The target is the flagella basal body P-ring formation protein FlgA from Roseobacteraceae.

Target sequence, possibly a single domain: MIWRALLFLCLAYPAGAETIVAARTIRAHAIILPTDVTLSTAQMANGFGQAADVVGQEARVVLYAGRPILIDDIGPPAIVTRNQLVRVVFQGAGLSIATEARALERGAAGDRIRIMNLSSRATLFGQIQDDGTIKVHR

Starting nanobody, numbered sequentially along its chain: QVQLVESGGGLVRTGGSLRLSCAASGSSISGFVVKWYRQAPGLQREWIATILPNGIPFYASSVEGRFTGSRENEETVYLYLNNLEPEDTAVYYCEVISYSKRERYWGQGTQVTVSS

Folding the sequences together gives this model.
């Protein structure tokens, strides 16, 4: 009845060593567009094999034309900008408290960034959640 | 746990249109990167669109100009399929990636059938 799980494992990669390269120079913090990339016949161990894994990601460094795009060169698009007001959730000891802070760093979901609590002026570290809130563990 | 549901598939004639939906059951997907794929019988899964958290879409060349992805609310991502052709017949899937949890989620798919 529900045999869809097998289709998720259908990784029929045909032969051919291919890697995604920058078709033009891409500036740091730019979102990678479909027209910014192309396939090359070279294989790179830490590269990407398909445009789908690169398009829509953010360049973390300048990506020079003709060079392979590597795993460490890109990441999720930033959803928090420097000086942005963010909601902070403290969780621990069975307690959840929310407050506001100012992001001191740019970041994407999953990043740990510094924030400044607006009322206490304390600098804290927290992880950016997928919805843009900052989670601080106690 | 995020559970995705694709919907909006169906049978449509050549030149017709459909609107597909990708929604998380009981959760918002407003902060997620949403990707659309399709798989026709006997073929490899094909990436067709990516919709960023801010709503900006990107398309594969095979569908650019005919398909439109959008975020119209915080719960649902849409894919509008226009000028459908028989070659567009496939099961359509959305994928959502949580970077904070380092997890990816797939739905069960919605069937699109285009008759000539």
């Amino acid at each position: 009845m529900i045999w869809r799980a097998l289709l998720f494992l259908c990784l029929a990669y045909p032969a051919g060593a291919e890697t995604i390269v920058a078709a033009r120079t891409i500036r740091a913090h730019a979102i990678i567009l479909p027209t910014d990339v192309t396939l090359s016949t070279a294989q790179m161990a830490n590269g990407f094999g398909q445009a789908a894994d690169v398009v829509g990601q953010e360049a973390r460094v300048v990506l020079y034309a003709g060079r392979p795009i590597l795993i460490d060169d890109i990441g999720p698009p930033a959803i928090v900008t420097r000086n942005q007001l963010v909601r902070v959730v403290f969780q621990g000891a069975g307690l959840s408290i929310a407050t506001e802070a100012r992001a001191l760093e740019r970041g994407a979901a999953g990043d740990r960034i510094r924030i400044m609590n607006l009322s206490s002026r304390a600098t804290l570290f927290g992880q950016i959640q997928d919805d843009g809130t900052i989670k601080v563990h106690r | 746990q995020v559970q995705l549901v694709e919907s909006g598939g169906g049978l449509v004639r050549t030149g017709g249109s459909l609107r597909l939906s990708c929604a998380a059951s009981g959760s918002s997907i407003s902060g997620f990167v949403v990707k659309w794929y399709r798989q026709a019988p006997g073929l490899q899964r094909e990436w067709i669109a990516t919709i960023l958290p801010n709503g900006i879409p990107f398309y594969a060349s095979s569908v650019e100009g005919r398909f439109t992805g959008s975020r119209e609310n915080e719960e649902t991502v849409y894919l509008y399929l226009n000028n459908l052709e028989p070659e567009d017949t496939a099961v359509y899937y959305c994928e959502v990636i949580s970077y904070s949890k380092r997890e990816r989620y797939w739905g069960q798919g919605t069937q699109v059938t285009v008759s000539s």

All structures and outcomes here come from computation, not from measurement.

The nanobody's F32 (CDR1) rests against target D130, and its S98 (CDR3) hydrogen-bonds to the same residue. Would F to N at position 32, with S to K at position 98, be a gain or a loss for binding?

Prediction: Neither one, so the starting design remains the parent sequence. N32 hydrogen-bonds to D130 and K98 forms a salt bridge with it. However, the binder shifts, its W47 leaving target V55 and its Y99 losing contacts with target A109 and D130. Gains and losses may cancel.

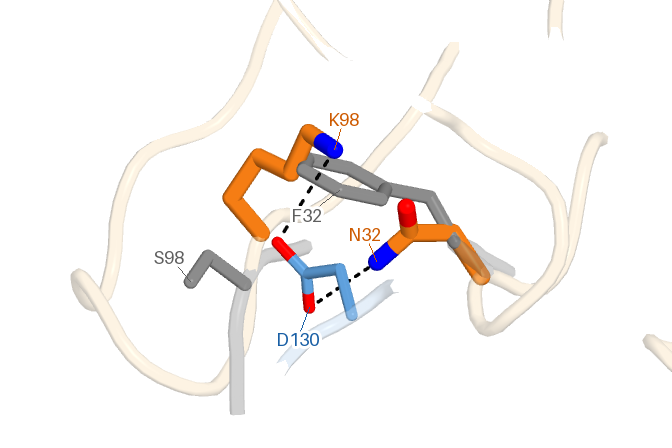
F to N at 32 and S to K at 98 near target D130, with old side chains gray, new ones orange and target residues blue. The close-ups each come from a single predicted structure, whose polar contacts are dashed; the text follows the consensus of the predictions, so the two can differ.

Binder G31 grazes target D130, V33 grazes target P77, and Y99 lies against target P76 and A109. After G to T at position 31, V to I at 33, S to K at 98 and Y to M at 99, does the nanobody bind more or less avidly?

Prediction: Much less avidly, it seems. No reliable pose emerges. K98 was tolerated before, which casts suspicion on the other three mutations.

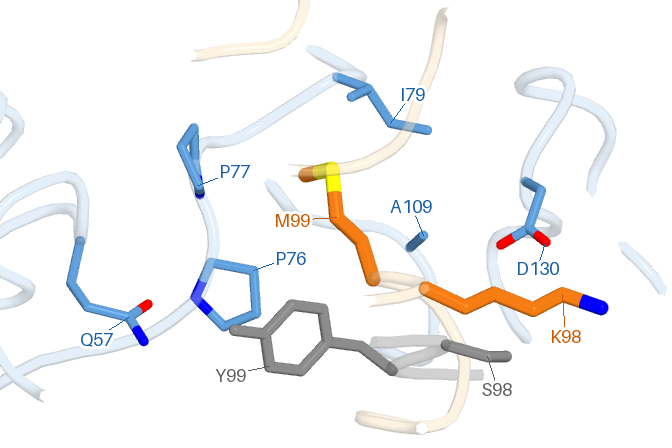
Y to M at 99 and S to K at 98, with target P76, A109 and D130.

In CDR2, I56 and P57 make no lasting target contact, and Y59 only brushes target P34. What verdict would you give I to R at position 56, P to T at 57 and Y to F at 59?

Prediction: Favourable; binding goes up, and this becomes the parent sequence. R56 lightly touches target I31 and L33, perhaps through the long hydrocarbon part of its side chain. T57 and F59 add no contacts, and no mutation can be credited individually.

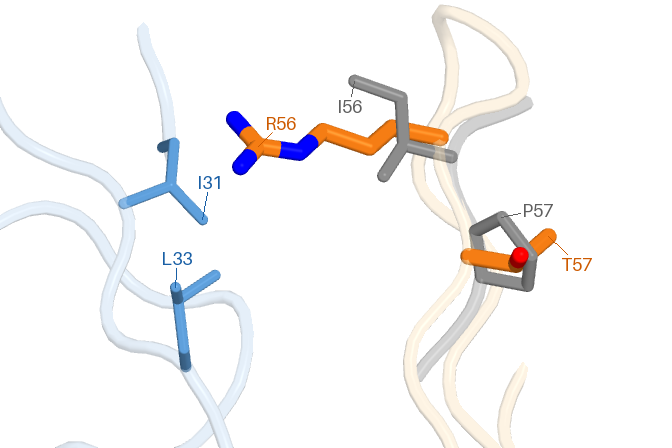
I to R at 56 and P to T at 57, with target I31 and L33.

In CDR3, I97 skims target D130, while K101 has no stable partner. What's the binding outcome of I to T at position 97 and K to R at 101?

Prediction: No meaningful shift, and the parent stays. T97 gives up the faint contact with D130 and R101 acquires one, so little changes overall.

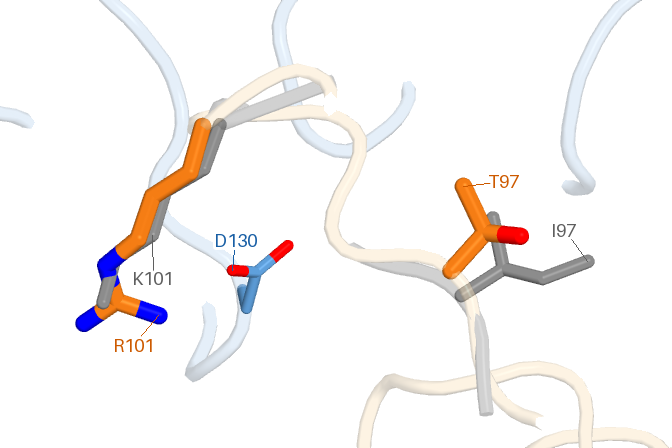
I to T at 97 and K to R at 101, with target D130.

Binder K35 hydrogen-bonds to the backbone of target A52, in a helix. Would K to I at position 35, plus K to I at the non-contacting position 101, be a gain or a loss?

Prediction: A loss, so both are dropped. I35 settles against target V55 and the binder shifts, making new bonds through Y99 but pulling its W47 off target A52 and V55 and its F58 off target P34. Isoleucine's side chain cannot donate a hydrogen bond, which may remove an anchor.

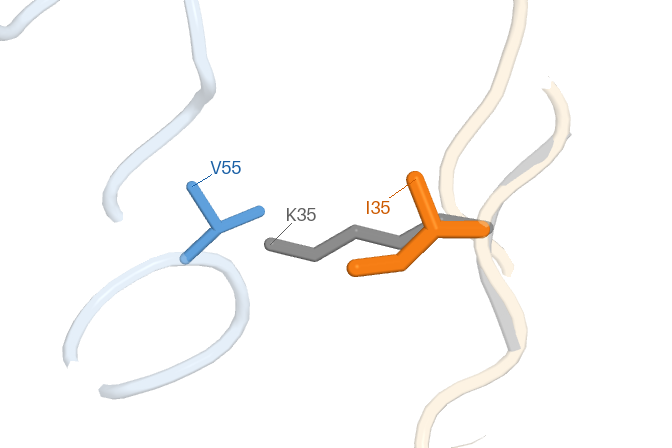
K to I at 35 beside target V55, with the old binder laid onto the new pose.

Binder F58 covers a nonpolar patch formed by target I31, L33, P34, V55 and G56. After F to H at position 58 and S to T at 98, the D130 partner, is binding more or less avid?

Prediction: Far less avid, with no dependable pose. The smaller, more polar histidine probably suits this patch poorly, though threonine's extra methyl could also crowd D130.

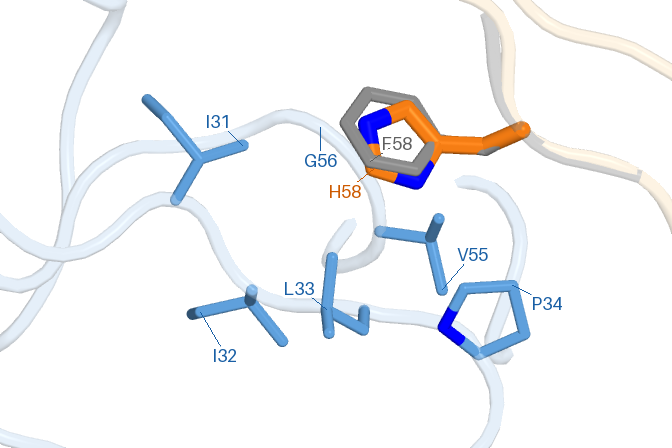
F to H at 58, overlaid on the parent's pose, with target I31, L33, P34, V55 and G56.

Binder S100 lies against target Q129 and hydrogen-bonds to D130, while F32 touches D130 and K35 holds target A52. What verdict would you give F to N at position 32, K to D at 35 and S to Q at 100?

Prediction: Strongly unfavourable; binding goes down and no convincing complex forms. Aspartate cannot replace lysine as a hydrogen-bond donor, and glutamine may be too long for serine's place. Either could be responsible.

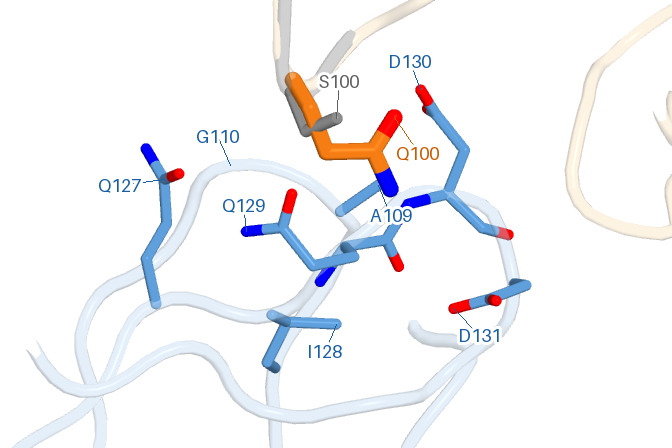
S to Q at 100, overlaid on the parent's pose, with target Q129, D130 and their neighbours.

Binder L52 touches target G56, P53 touches target I79, and Y99 meets target P76, A109 and D130. What's the binding outcome of L to D at position 52, P to T at 53 and Y to H at 99?

Prediction: No meaningful shift; the parent is kept. D52 and T53 lose their contacts, suggesting these were dispensable. H99 still lies on P76, and binder S100 picks up A109, perhaps compensating.

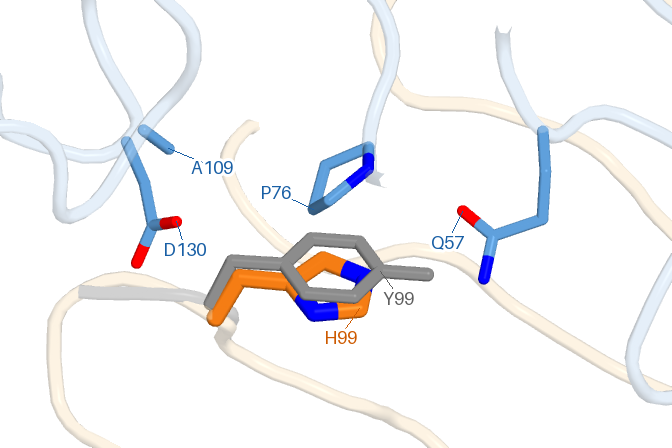
Y to H at 99, with target Q57, P76, A109 and D130.

Binder F32 and S98 both meet target D130. Would F to P at position 32 and S to R at 98 be a gain or a loss?

Prediction: A loss, and neither is retained. P32 still touches D130 and R98 forms a salt bridge with it, so the contacts do not explain the decline. Proline may strain CDR1, and an exposed salt bridge often adds little.

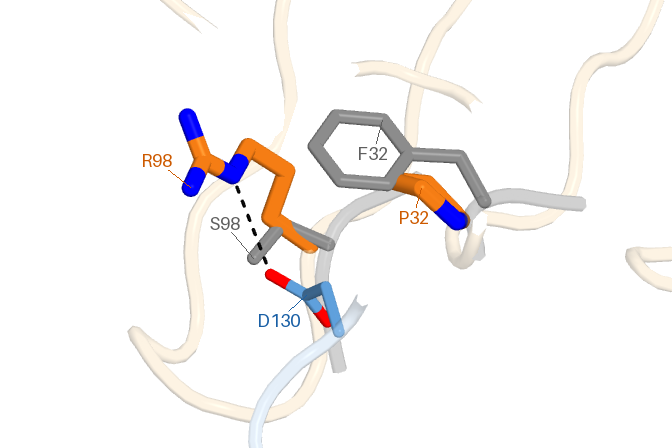
F to P at 32 and S to R at 98, with target D130.

Binder G31 and S98 adjoin target D130, F58 covers the nonpolar patch, and R104 has no steady contact. After G to V at position 31, F to Y at 58, S to T at 98 and R to T at 104, does the nanobody bind more or less avidly?

Prediction: Much less avidly, it seems, and its placement is uncertain. Tyrosine's hydroxyl may not fit the patch, or valine may restrict a loop that needs glycine's flexibility. T98 is also a suspect again.

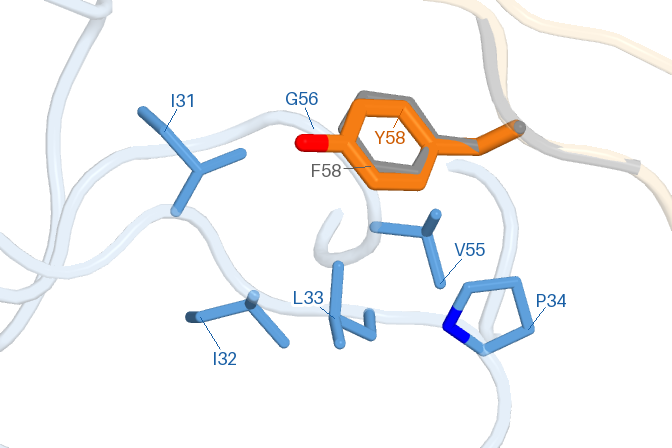
F to Y at 58, overlaid on the parent's pose, with target I31, L33, P34, V55 and G56.

Binder I97 has only its faint contact with target D130, and R104 has none that lasts. What verdict would you give I to T at position 97 with R to T at 104?

Prediction: Favourable; binding goes up, giving a new parent sequence. Neither threonine holds onto the target, so any benefit is probably indirect, perhaps through CDR3's shape. T97 brought no gain when paired with R101, which points tentatively to T104 or the combination.

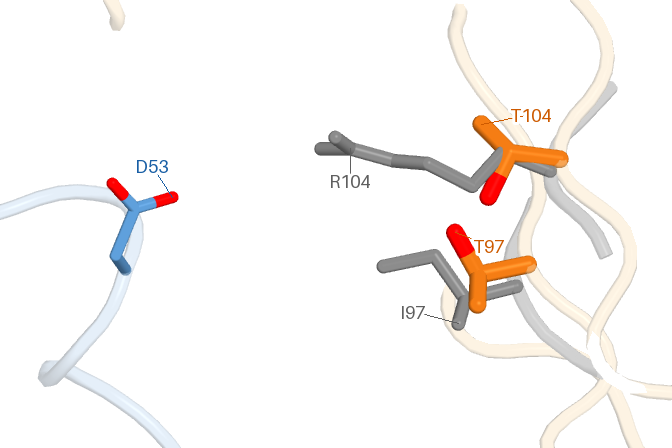
I to T at 97 and R to T at 104, with target D53.

Binder G31 grazes target D130, Y99 rests on target P76 and A109, and S100 bonds to D130. What's the binding outcome of G to H at position 31, Y to H at 99 and S to W at 100?

Prediction: A large reduction, without a trustworthy pose. H99 was tolerated earlier, so the likelier cause is added bulk at 31 or 100, where small residues sit close to D130.

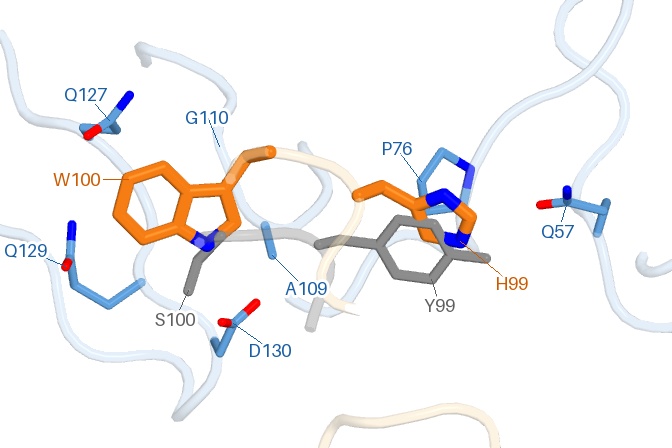
S to W at 100 and Y to H at 99, with target P76, A109, Q129 and D130.

Binder G31 and S98 sit by target D130, F58 lies on the patch, and F59 brushes target P34. Would G to Y at position 31, F to Y at 58, F to L at 59 and S to D at 98 be a gain or a loss?

Prediction: A heavy loss, again with no credible pose. D98 would put a negative charge beside D130, while the changes at 31 and 58 disturb positions implicated before.

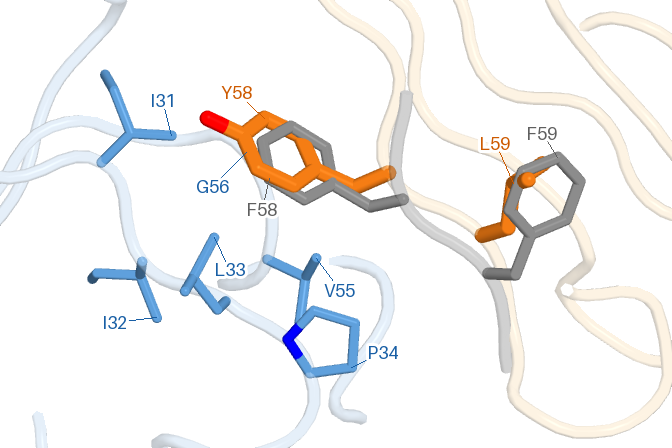
F to Y at 58 and F to L at 59, with target I31, L33, P34, V55 and G56.

Binder R56 lightly touches target I31 and L33, and F59 skims target P34. After R to I at position 56 and F to Y at 59, both restoring starting residues, is binding more or less avid?

Prediction: Far less avid, so the parent stands. Neither restored residue keeps a steady contact, and binder W47 loses target V55, although binder V33 gains target P77. Arginine's reach may matter more than its light contacts suggest, but both positions changed together.

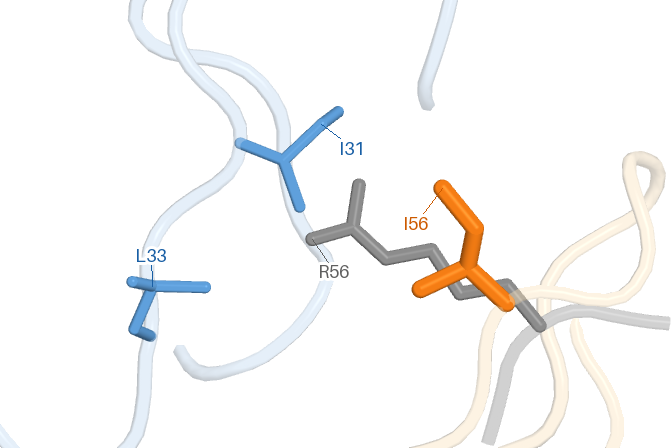
R to I at 56, with target I31 and L33.

Binder F32 now only grazes target D130, F59 skims target P34, and T57 and K101 lack stable partners. What verdict would you give F to Y at position 32, T to A at 57, F to Y at 59 and K to R at 101?

Prediction: Neutral; binding is flat and the parent is unchanged. Y32 sits more firmly against D130, and R101 just reaches it. Y59 is tolerated here, suggesting that losing R56 drove the previous decline.

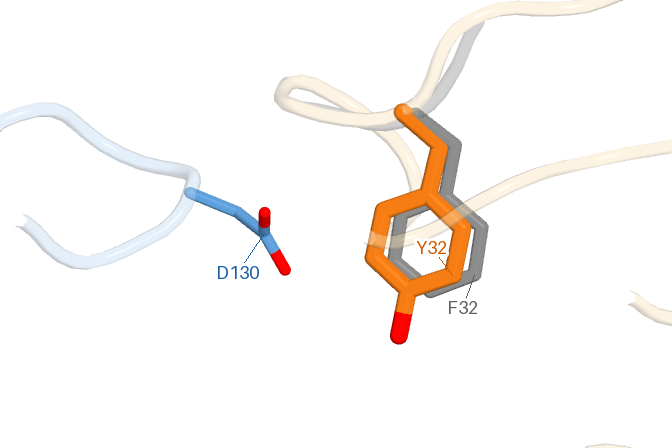
F to Y at 32, with target D130.

Binder V34, like K101, makes no lasting target contact, while F32 and F59 touch target D130 and P34 only lightly. What's the binding outcome of F to Y at position 32, V to A at 34, F to Y at 59 and K to R at 101?

Prediction: An improvement, and all four are carried forward. The contacts are essentially unchanged and offer no explanation. This design differs from the previous one only in having A34 and keeping T57, so one or both may help position the loops.

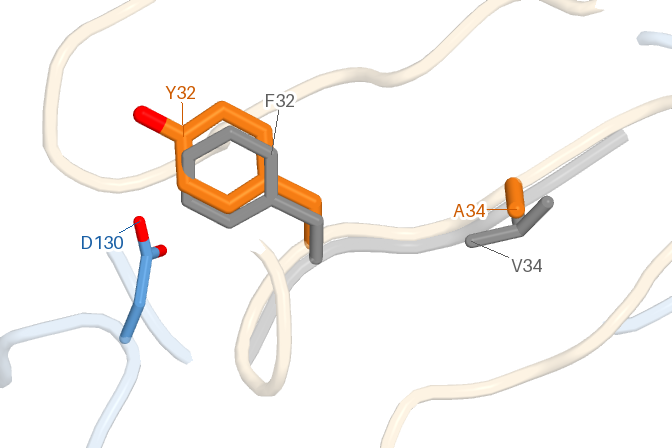
F to Y at 32 and V to A at 34, with target D130.

That last design is the best overall, with a confidently modelled interface and far better predicted binding than the start.

Final sequence: QVQLVESGGGLVRTGGSLRLSCAASGSSISGYVAKWYRQAPGLQREWIATILPNGRTFYASSVEGRFTGSRENEETVYLYLNNLEPEDTAVYYCEVTSYSRRETYWGQGTQVTVSS

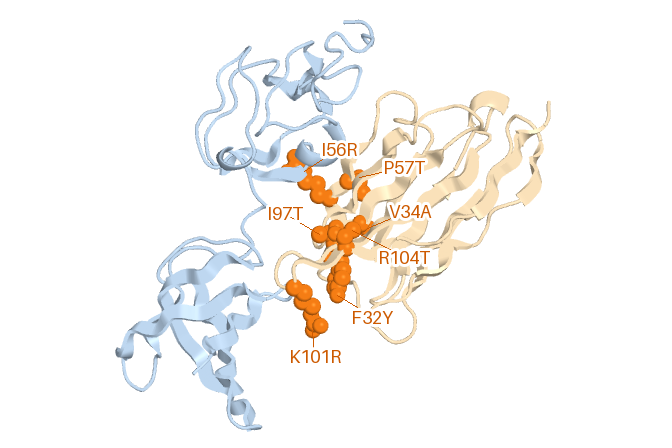
The final complex, with the target pale blue, the binder pale orange and side chains that differ from the start as orange spheres.

The predictions favour a binder that holds two areas of FlgA. On the nonpolar side, they favour phenylalanine at 58 over target I31, L33, P34, V55 and G56, with the long R56 reaching target I31. Framework Y37 and W47 rest on target A52, and K35 donates a hydrogen bond to its backbone. Around target D130, they favour small hydrogen-bonding serines at 98 and 100, with a ring at 99 against target P76. Threonines at 97 and 104 and alanine at 34 accompany predicted gains without steady target contact.

Replacing the binder's G31, K35, F58 or S100 is best avoided, as is reverting R56: every design that did so had weaker predicted binding, though always alongside other mutations. Salt bridges from position 98 to target D130 brought no predicted gain.